The binder covered a surface of a YbaB/EbfC family DNA-binding protein from Nocardiaceae made up of a β-strand, the loops beside it and neighbouring helices. The starting design was an 81-residue minibinder with four helices and a short strand, which paired with the target's strand.

Target sequence: MTDETTSEPMIAQAATRDDSVRVRASESGLPVSIHIGSAELRYGGAELAATVLDLCRRATERARAERRTLLEQSGMSRDVLDMLGLPSASDVADAENELMDTEQPPSSWMTPL

Starting binder sequence: SSRRELRRRARRRLDQIPITFESLSNIDAQLDVYIAALAPPGADIDEMIREGRRRRPRTLEEAREVAIDVRAAALEREEAQ

Predicted starting complex, target first:
């Protein structure tokens, strides 16, 4: 049911595979909440910041894709959605698969042979 | 906007982000997370982290203030372009 009082921002989440870092972010690119596991804080802060930023970008793109889907369902044309710069869900999935392809687990315990 | 106003806005923004660290033993890591949390869209995050690390904060409060100042400086650079 449409409500004229407010329109809440789209918020989505992204996390590392072991869930040790979790980020919720709005479609505007601002983080809404961040959770950092204790193991992440023992060894490397610079790599952790890169992970947080990457998860924030991924969560933001997921939220923006959810916005695109909502607007499509409300009848907005593809030309307008493209002008707004909103990704499709498949755009987000493709981008995330490329990132997963470049991330490697430690070779000593996860890579056979 | 003035640097003072940009810092005030950054502080308000950081206060509104619940960040949970399960351990508090690494100030540099916490600084880097604050900087990432405050990074404006399109910011040069590697440079922001370098700027923050050069300040060498020794407490969580100092790390928060460094991150606030680094964000304000980044926004000033964007406004000048």

Each variant was made from the running best and compared with it. All structures and binding effects were computed, and experiments would be needed to confirm them.

As far as predicted binding went, leucine in place of binder Gly52 was strongly detrimental. The glycine, in the third helix, had no consistent contact with the target, yet the variant could not be placed reliably. The contacts did not explain this, although a large side chain may have crowded the binder's own fold. Glycine was retained.

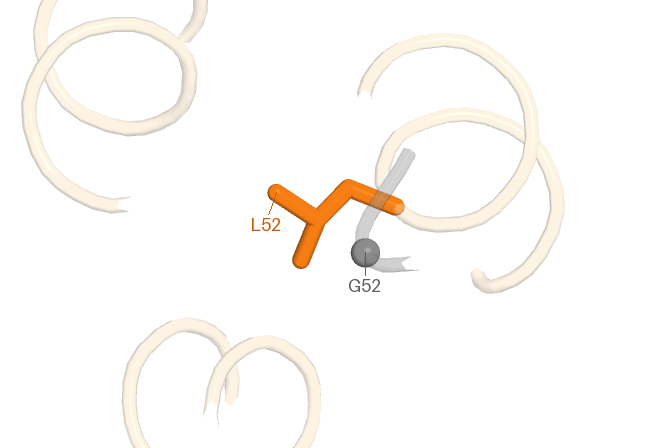
Leucine in place of binder Gly52, with the old side chain gray and the new one orange; target residues, blue in close-ups, are too distant to appear here. Here and below, any dashes link polar atoms that lie close in one sampled model; the description keeps to bonds found in a majority of the models.

Serine in place of binder Ile17, with leucine in place of Phe21, was expected to weaken binding greatly. Ile17, in the loop before the binder's strand, had rested against target Ile34, and Phe21, on the strand, against target Ile36 and Leu41. No dependable bound structure emerged, and both replacements were dropped. Each reduced the nonpolar surface offered to these greasy residues, so either could have been responsible.

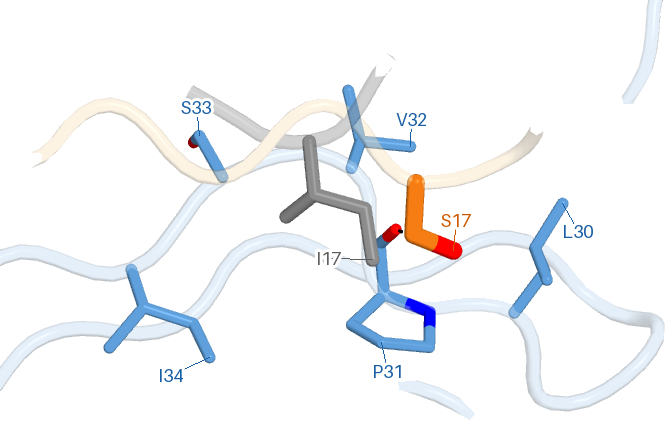
Serine in place of binder Ile17, beside target residues Leu30 to Ile34.

The computed verdict on valine in place of binder Thr20, with methionine in place of Gln30, was improved binding. On the strand, Val20 kept threonine's backbone hydrogen bonds with target Ile34 and Ile36 and its contact with His35. In the second helix, Met30 grazed target Leu41, whereas glutamine had made no lasting contact. Binder Arg13 lost its packing against target Leu30 and its hydrogen bond to the Pro31 backbone. Valine's preference for strands or methionine's nonpolar reach may have helped, and both were carried forward.

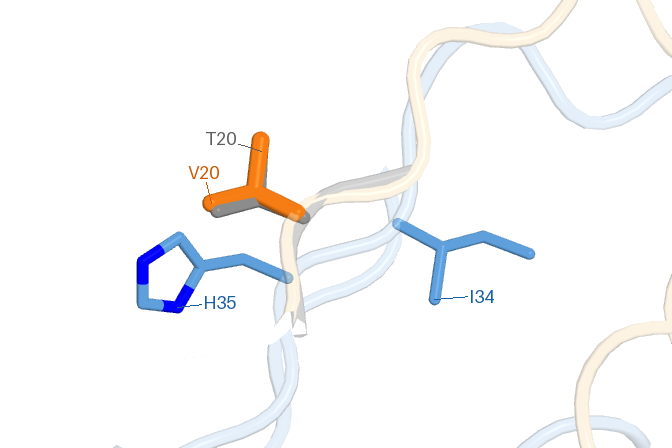
Valine in place of binder Thr20, beside target Ile34 and His35.

Applied to the running best, leucine in place of binder Ser23 strongly disfavored modelled binding. The serine, in the loop after the strand, had lain against target Ser38 and Leu41, but with leucine the binder's position became uncertain. A bulky, nonpolar side chain seemed ill suited to this partly polar site, and serine stayed.

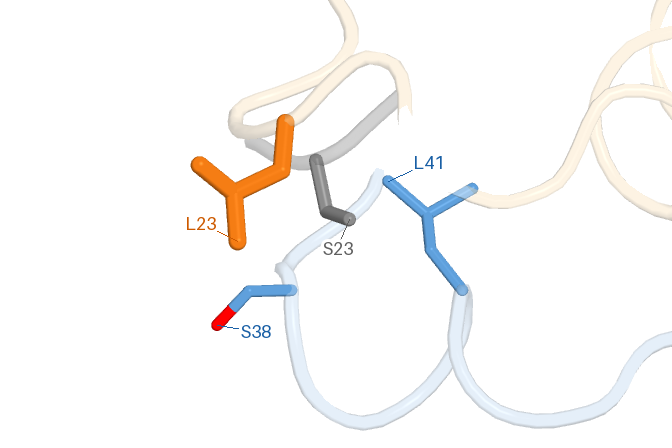
Leucine in place of binder Ser23, beside target Ser38 and Leu41.

For binding the target, leucine in place of binder Pro18, with tyrosine in place of Ile19, was predicted to be highly detrimental. Both positions lay on the strand, where Pro18 had touched target Ser33 and shared a backbone hydrogen bond with Ile34, and Ile19 had leaned on that same isoleucine. The variant had no well-defined placement and was discarded. Tyrosine may have been too large for the site, though its effect could not be separated from leucine's.

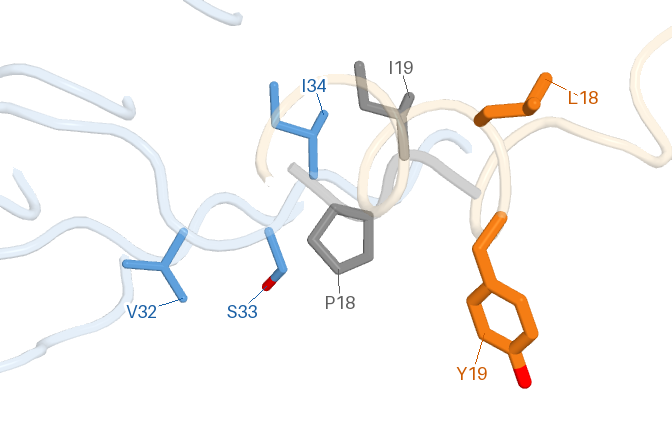
Leucine and tyrosine in place of binder Pro18 and Ile19, overlaid on the earlier design's pose beside target Val32, Ser33 and Ile34.

Methionine in place of binder Val20, with alanine in place of Ser23, was expected to weaken binding. Met20 preserved the backbone bonds to target Ile34 and Ile36 and the contact with His35, while Ala23 still met target Ser38 but no longer reached Leu41. Losing either a β-branched strand residue or a hydroxyl in the loop could have accounted for the decline. Neither replacement was kept.

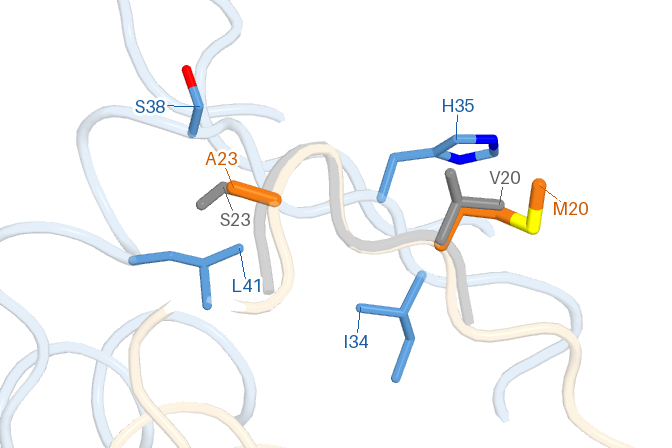
Methionine and alanine in place of binder Val20 and Ser23, with target Ile34, His35, Ser38 and Leu41.

The predicted verdict on glutamine in place of binder Ile17, with leucine in place of Ile19, was greatly reduced binding. Both isoleucines had contacted target Ile34, and Ile17 also met Pro31. Without them the complex could not be modelled with confidence, so they were retained. Glutamine added polarity and leucine shifted a branch point, either of which may have spoiled this nonpolar cluster.

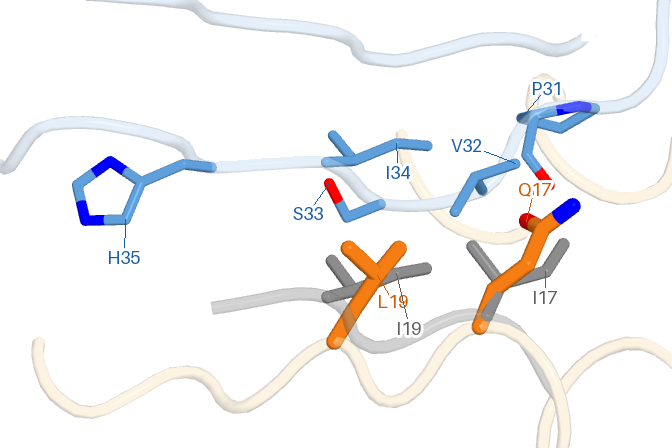
Glutamine and leucine in place of binder Ile17 and Ile19, overlaid on the earlier design's pose beside target Pro31 to His35.

Introduced into the running best, histidine in place of binder Arg13, with valine in place of Ile49, was computed to be roughly binding-neutral. In the first helix, His13 settled against target Leu30, which arginine had only brushed. In the third, Val49 skimmed target Ala49 as isoleucine had. Binder Ala36 lost contact with target Leu53, possibly offsetting the gain, and the pair was not adopted.

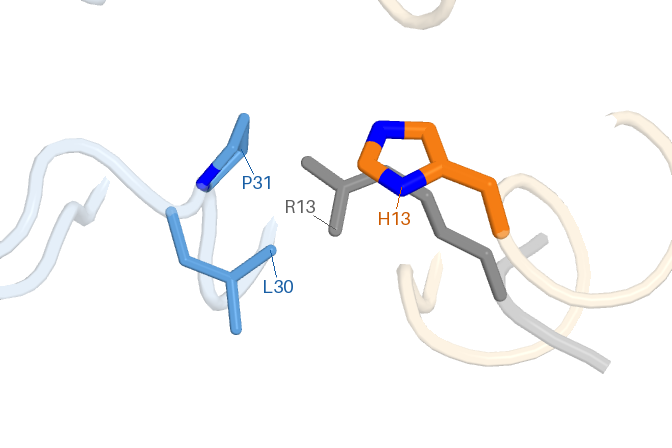
Histidine in place of binder Arg13, beside target Leu30 and Pro31.

In terms of modelled binding, valine in place of binder Ala29 was severely detrimental. The alanine, in the second helix, had lightly touched target Leu41 and Leu48, and with valine no trustworthy binding arrangement was found. Although these neighbours were nonpolar, there was probably too little room for a branched side chain. Alanine stayed.

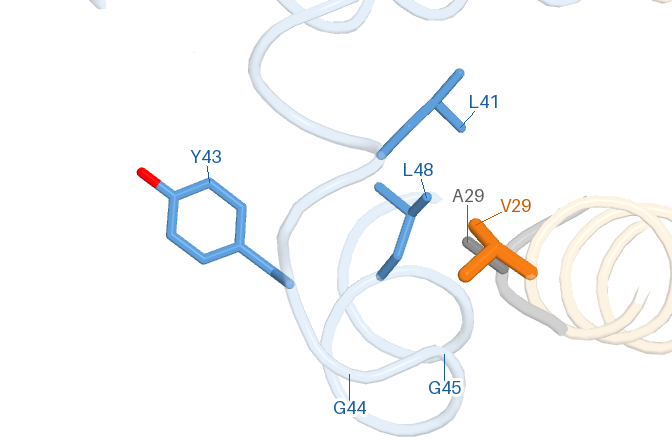
Valine in place of binder Ala29, with target Leu41, Tyr43, Gly44, Gly45 and Leu48.

Asparagine in place of binder Pro18, with valine in place of Ile45, was expected to improve binding. Asn18 kept the contact with target Ser33 and the backbone bond with Ile34, and added a backbone bond with Val32. Proline lacks an amide hydrogen, so replacing it plausibly let the strands pair further. Val45, in the third helix, met target Leu53 just as isoleucine had. Both replacements entered the running best.

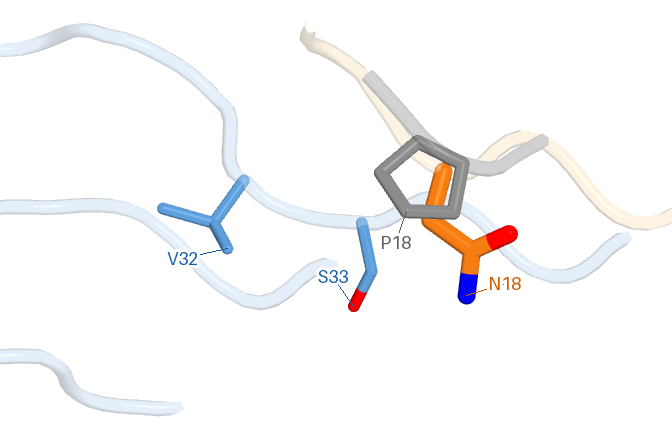
Asparagine in place of binder Pro18, beside target Val32 and Ser33.

The modelled verdict on aspartate in place of binder Ser23 was improved binding. In the running best the serine now contacted only target Ser38, whereas aspartate reached Leu41 as well. Taken with the leucine and alanine variants, this suggested that the loop preferred a short polar side chain, although no new hydrogen bond to the target appeared. Asp23 was carried forward.

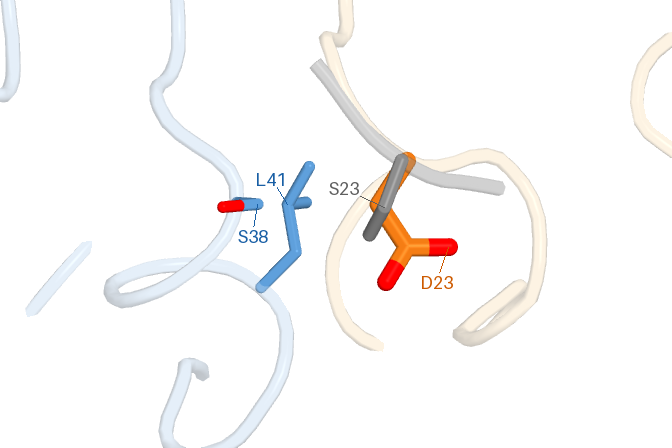
Aspartate in place of binder Ser23, beside target Ser38 and Leu41.

Applied to the running best, isoleucine in place of binder Phe21, with tyrosine in place of Pro41, heavily disfavored predicted binding. Ile21 held on to target Ile36 but not Leu41, and binder Asn26 lost its hydrogen bond to that leucine's backbone. Tyr41, at a loop position previously out of contact, met target Gly29, and binder Asp32 gained a hydrogen bond to the backbone of target Ala46. The phenyl ring may have been needed to span target Ile36 and Leu41, but it was not tested alone. The variant was set aside.

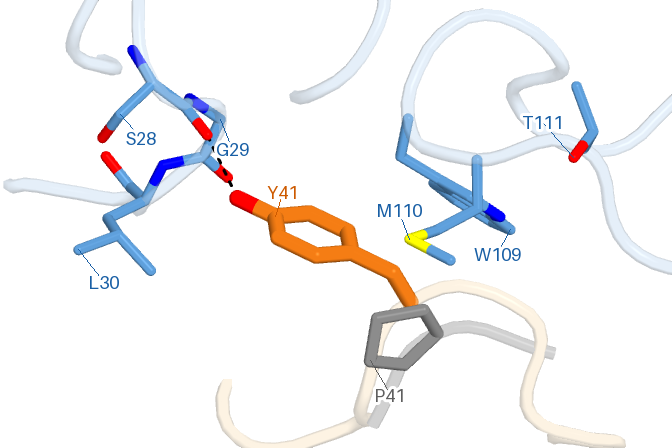
Tyrosine in place of binder Pro41, with target Ser28 to Leu30 and Trp109 to Thr111.

As far as computed binding went, leucine in place of binder Ile49 was about neutral. Leucine turned a glancing contact between the third helix and target Ala49 into a fuller one, and binder Arg13 regained its contact with target Leu30. These additions brought no evident benefit, perhaps because alanine offered little surface to bury, and Ile49 remained.

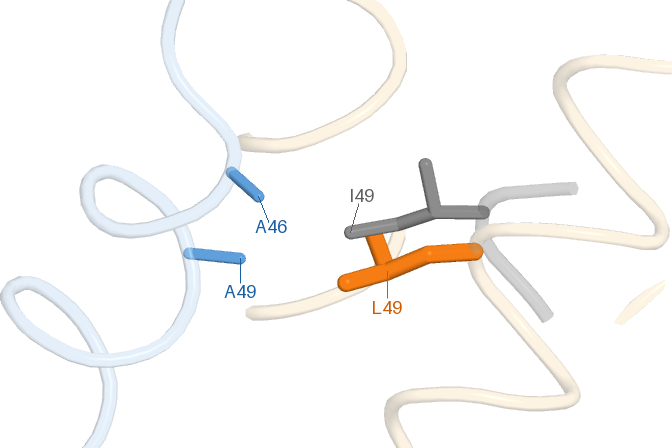
Leucine in place of binder Ile49, beside target Ala46 and Ala49.

Isoleucine in place of binder Val45, with alanine in place of Glu61, was expected to leave binding much as it was. Either residue at position 45 lay against target Leu53, and position 61, in the fourth helix, stayed clear of the interface. The running best was unchanged. This reversal hinted that the earlier gain had come from Asn18, though the accompanying replacement left some doubt.

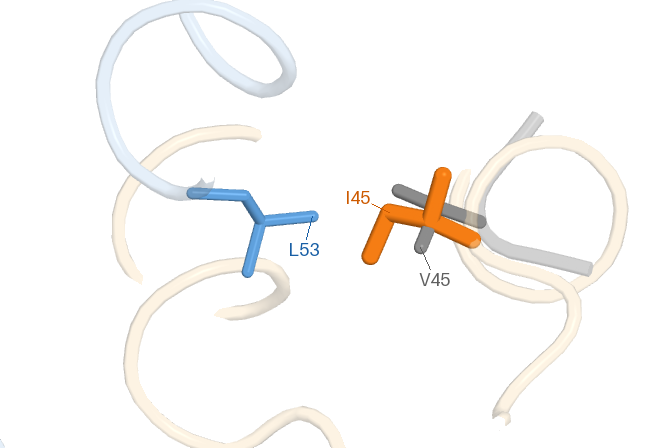
Isoleucine in place of binder Val45, beside target Leu53.

The predicted verdict on leucine in place of binder Tyr34 was essentially unchanged binding. Neither side chain at this second-helix position engaged the target consistently, which probably explained the tolerance. Neighbouring binder Val33 picked up a contact with target Val52, but the replacement was not kept.

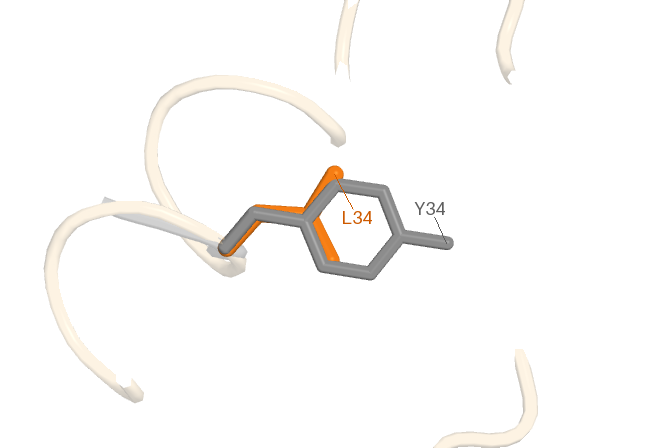
Leucine in place of binder Tyr34, with no target residue near enough to be drawn.

In the running best, glutamate in place of binder Leu24, with valine in place of Leu38, was modelled as nearly binding-neutral. These positions, in a loop and the second helix respectively, had no persistent target contact before or after. Binder Arg13 came to rest on target Leu30 and binder Asp32 hydrogen-bonded to the backbone of target Ala46, with no apparent advantage. Neither replacement was carried forward.

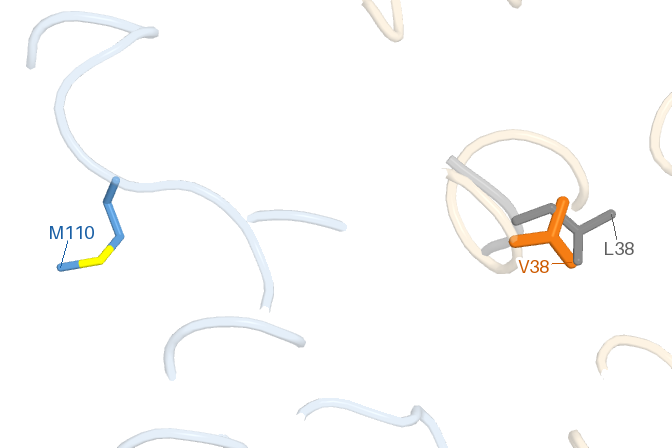
Valine in place of binder Leu38, with target Met110.

For predicted binding, asparagine in place of binder Glu22, with leucine in place of Asp32, was strongly detrimental. Just past the strand, Glu22 had hydrogen-bonded to target His35 and the Ser38 backbone, paired its own backbone with Ile36, and lain along His35, Gly37 and Ser38. Asp32, in the second helix, had only grazed target Ala49. The variant could not be positioned reliably and was rejected. The shorter, uncharged asparagine seemed the likelier cause, though leucine could not be excluded.

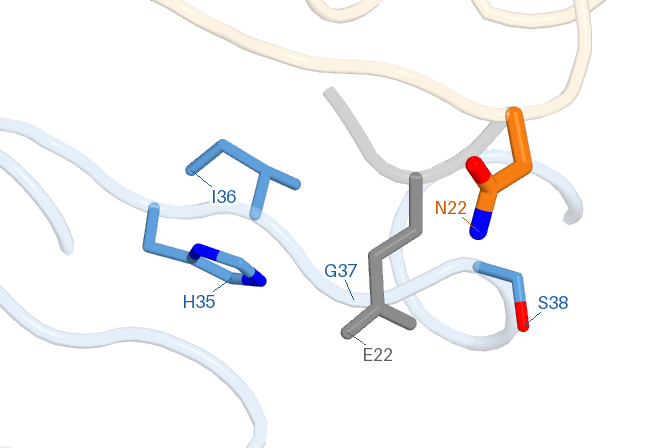
Asparagine in place of binder Glu22, overlaid on the earlier design's pose beside target His35 to Ser38.

The best design overall differed from the start by Asn18, Val20, Asp23, Met30 and Val45. It was predicted to bind far better than the starting design, and its interface was modelled with confidence.

Final binder sequence: SSRRELRRRARRRLDQINIVFEDLSNIDAMLDVYIAALAPPGADVDEMIREGRRRRPRTLEEAREVAIDVRAAALEREEAQ

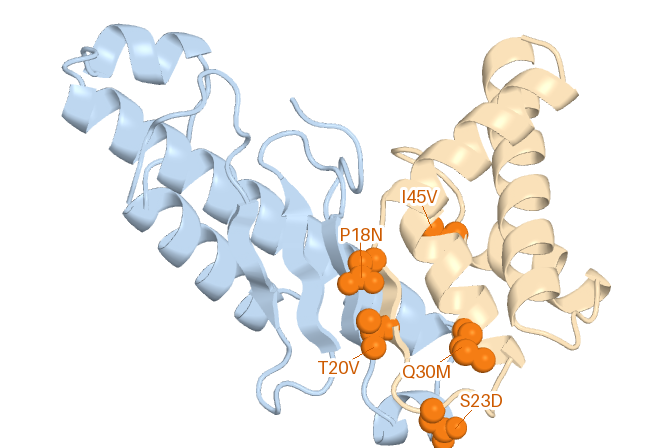
The whole final complex, with the target pale blue, the binder pale orange and side chains that differ from the start as orange spheres.

Overall, the predictions favored a binder that paired its backbone with target Val32, Ile34 and Ile36, with a backbone hydrogen-bond donor at binder position 18 and a strand-forming residue such as valine at 20. They favored nonpolar side chains over the target's greasy surface: binder Ile17 and Ile19 on target Ile34, and the ring of Phe21 across target Ile36 and Leu41. From the binder's helices, Val33, Ala36 and valine or isoleucine at 45 covered target Leu48, Ala49, Val52 and Leu53. The loop after the strand suited polar residues, with Glu22 at target His35 and Ser38, Asp23 at Ser38 and Leu41, and Asn26 at the Leu41 backbone.

Extra contact from binder positions 13 and 49 made little computed difference. The predictions argued against leucine at 23 or 52 and valine at 29 and, on the less direct evidence of paired replacements, against disturbing Ile17, Ile19, Phe21 or Glu22.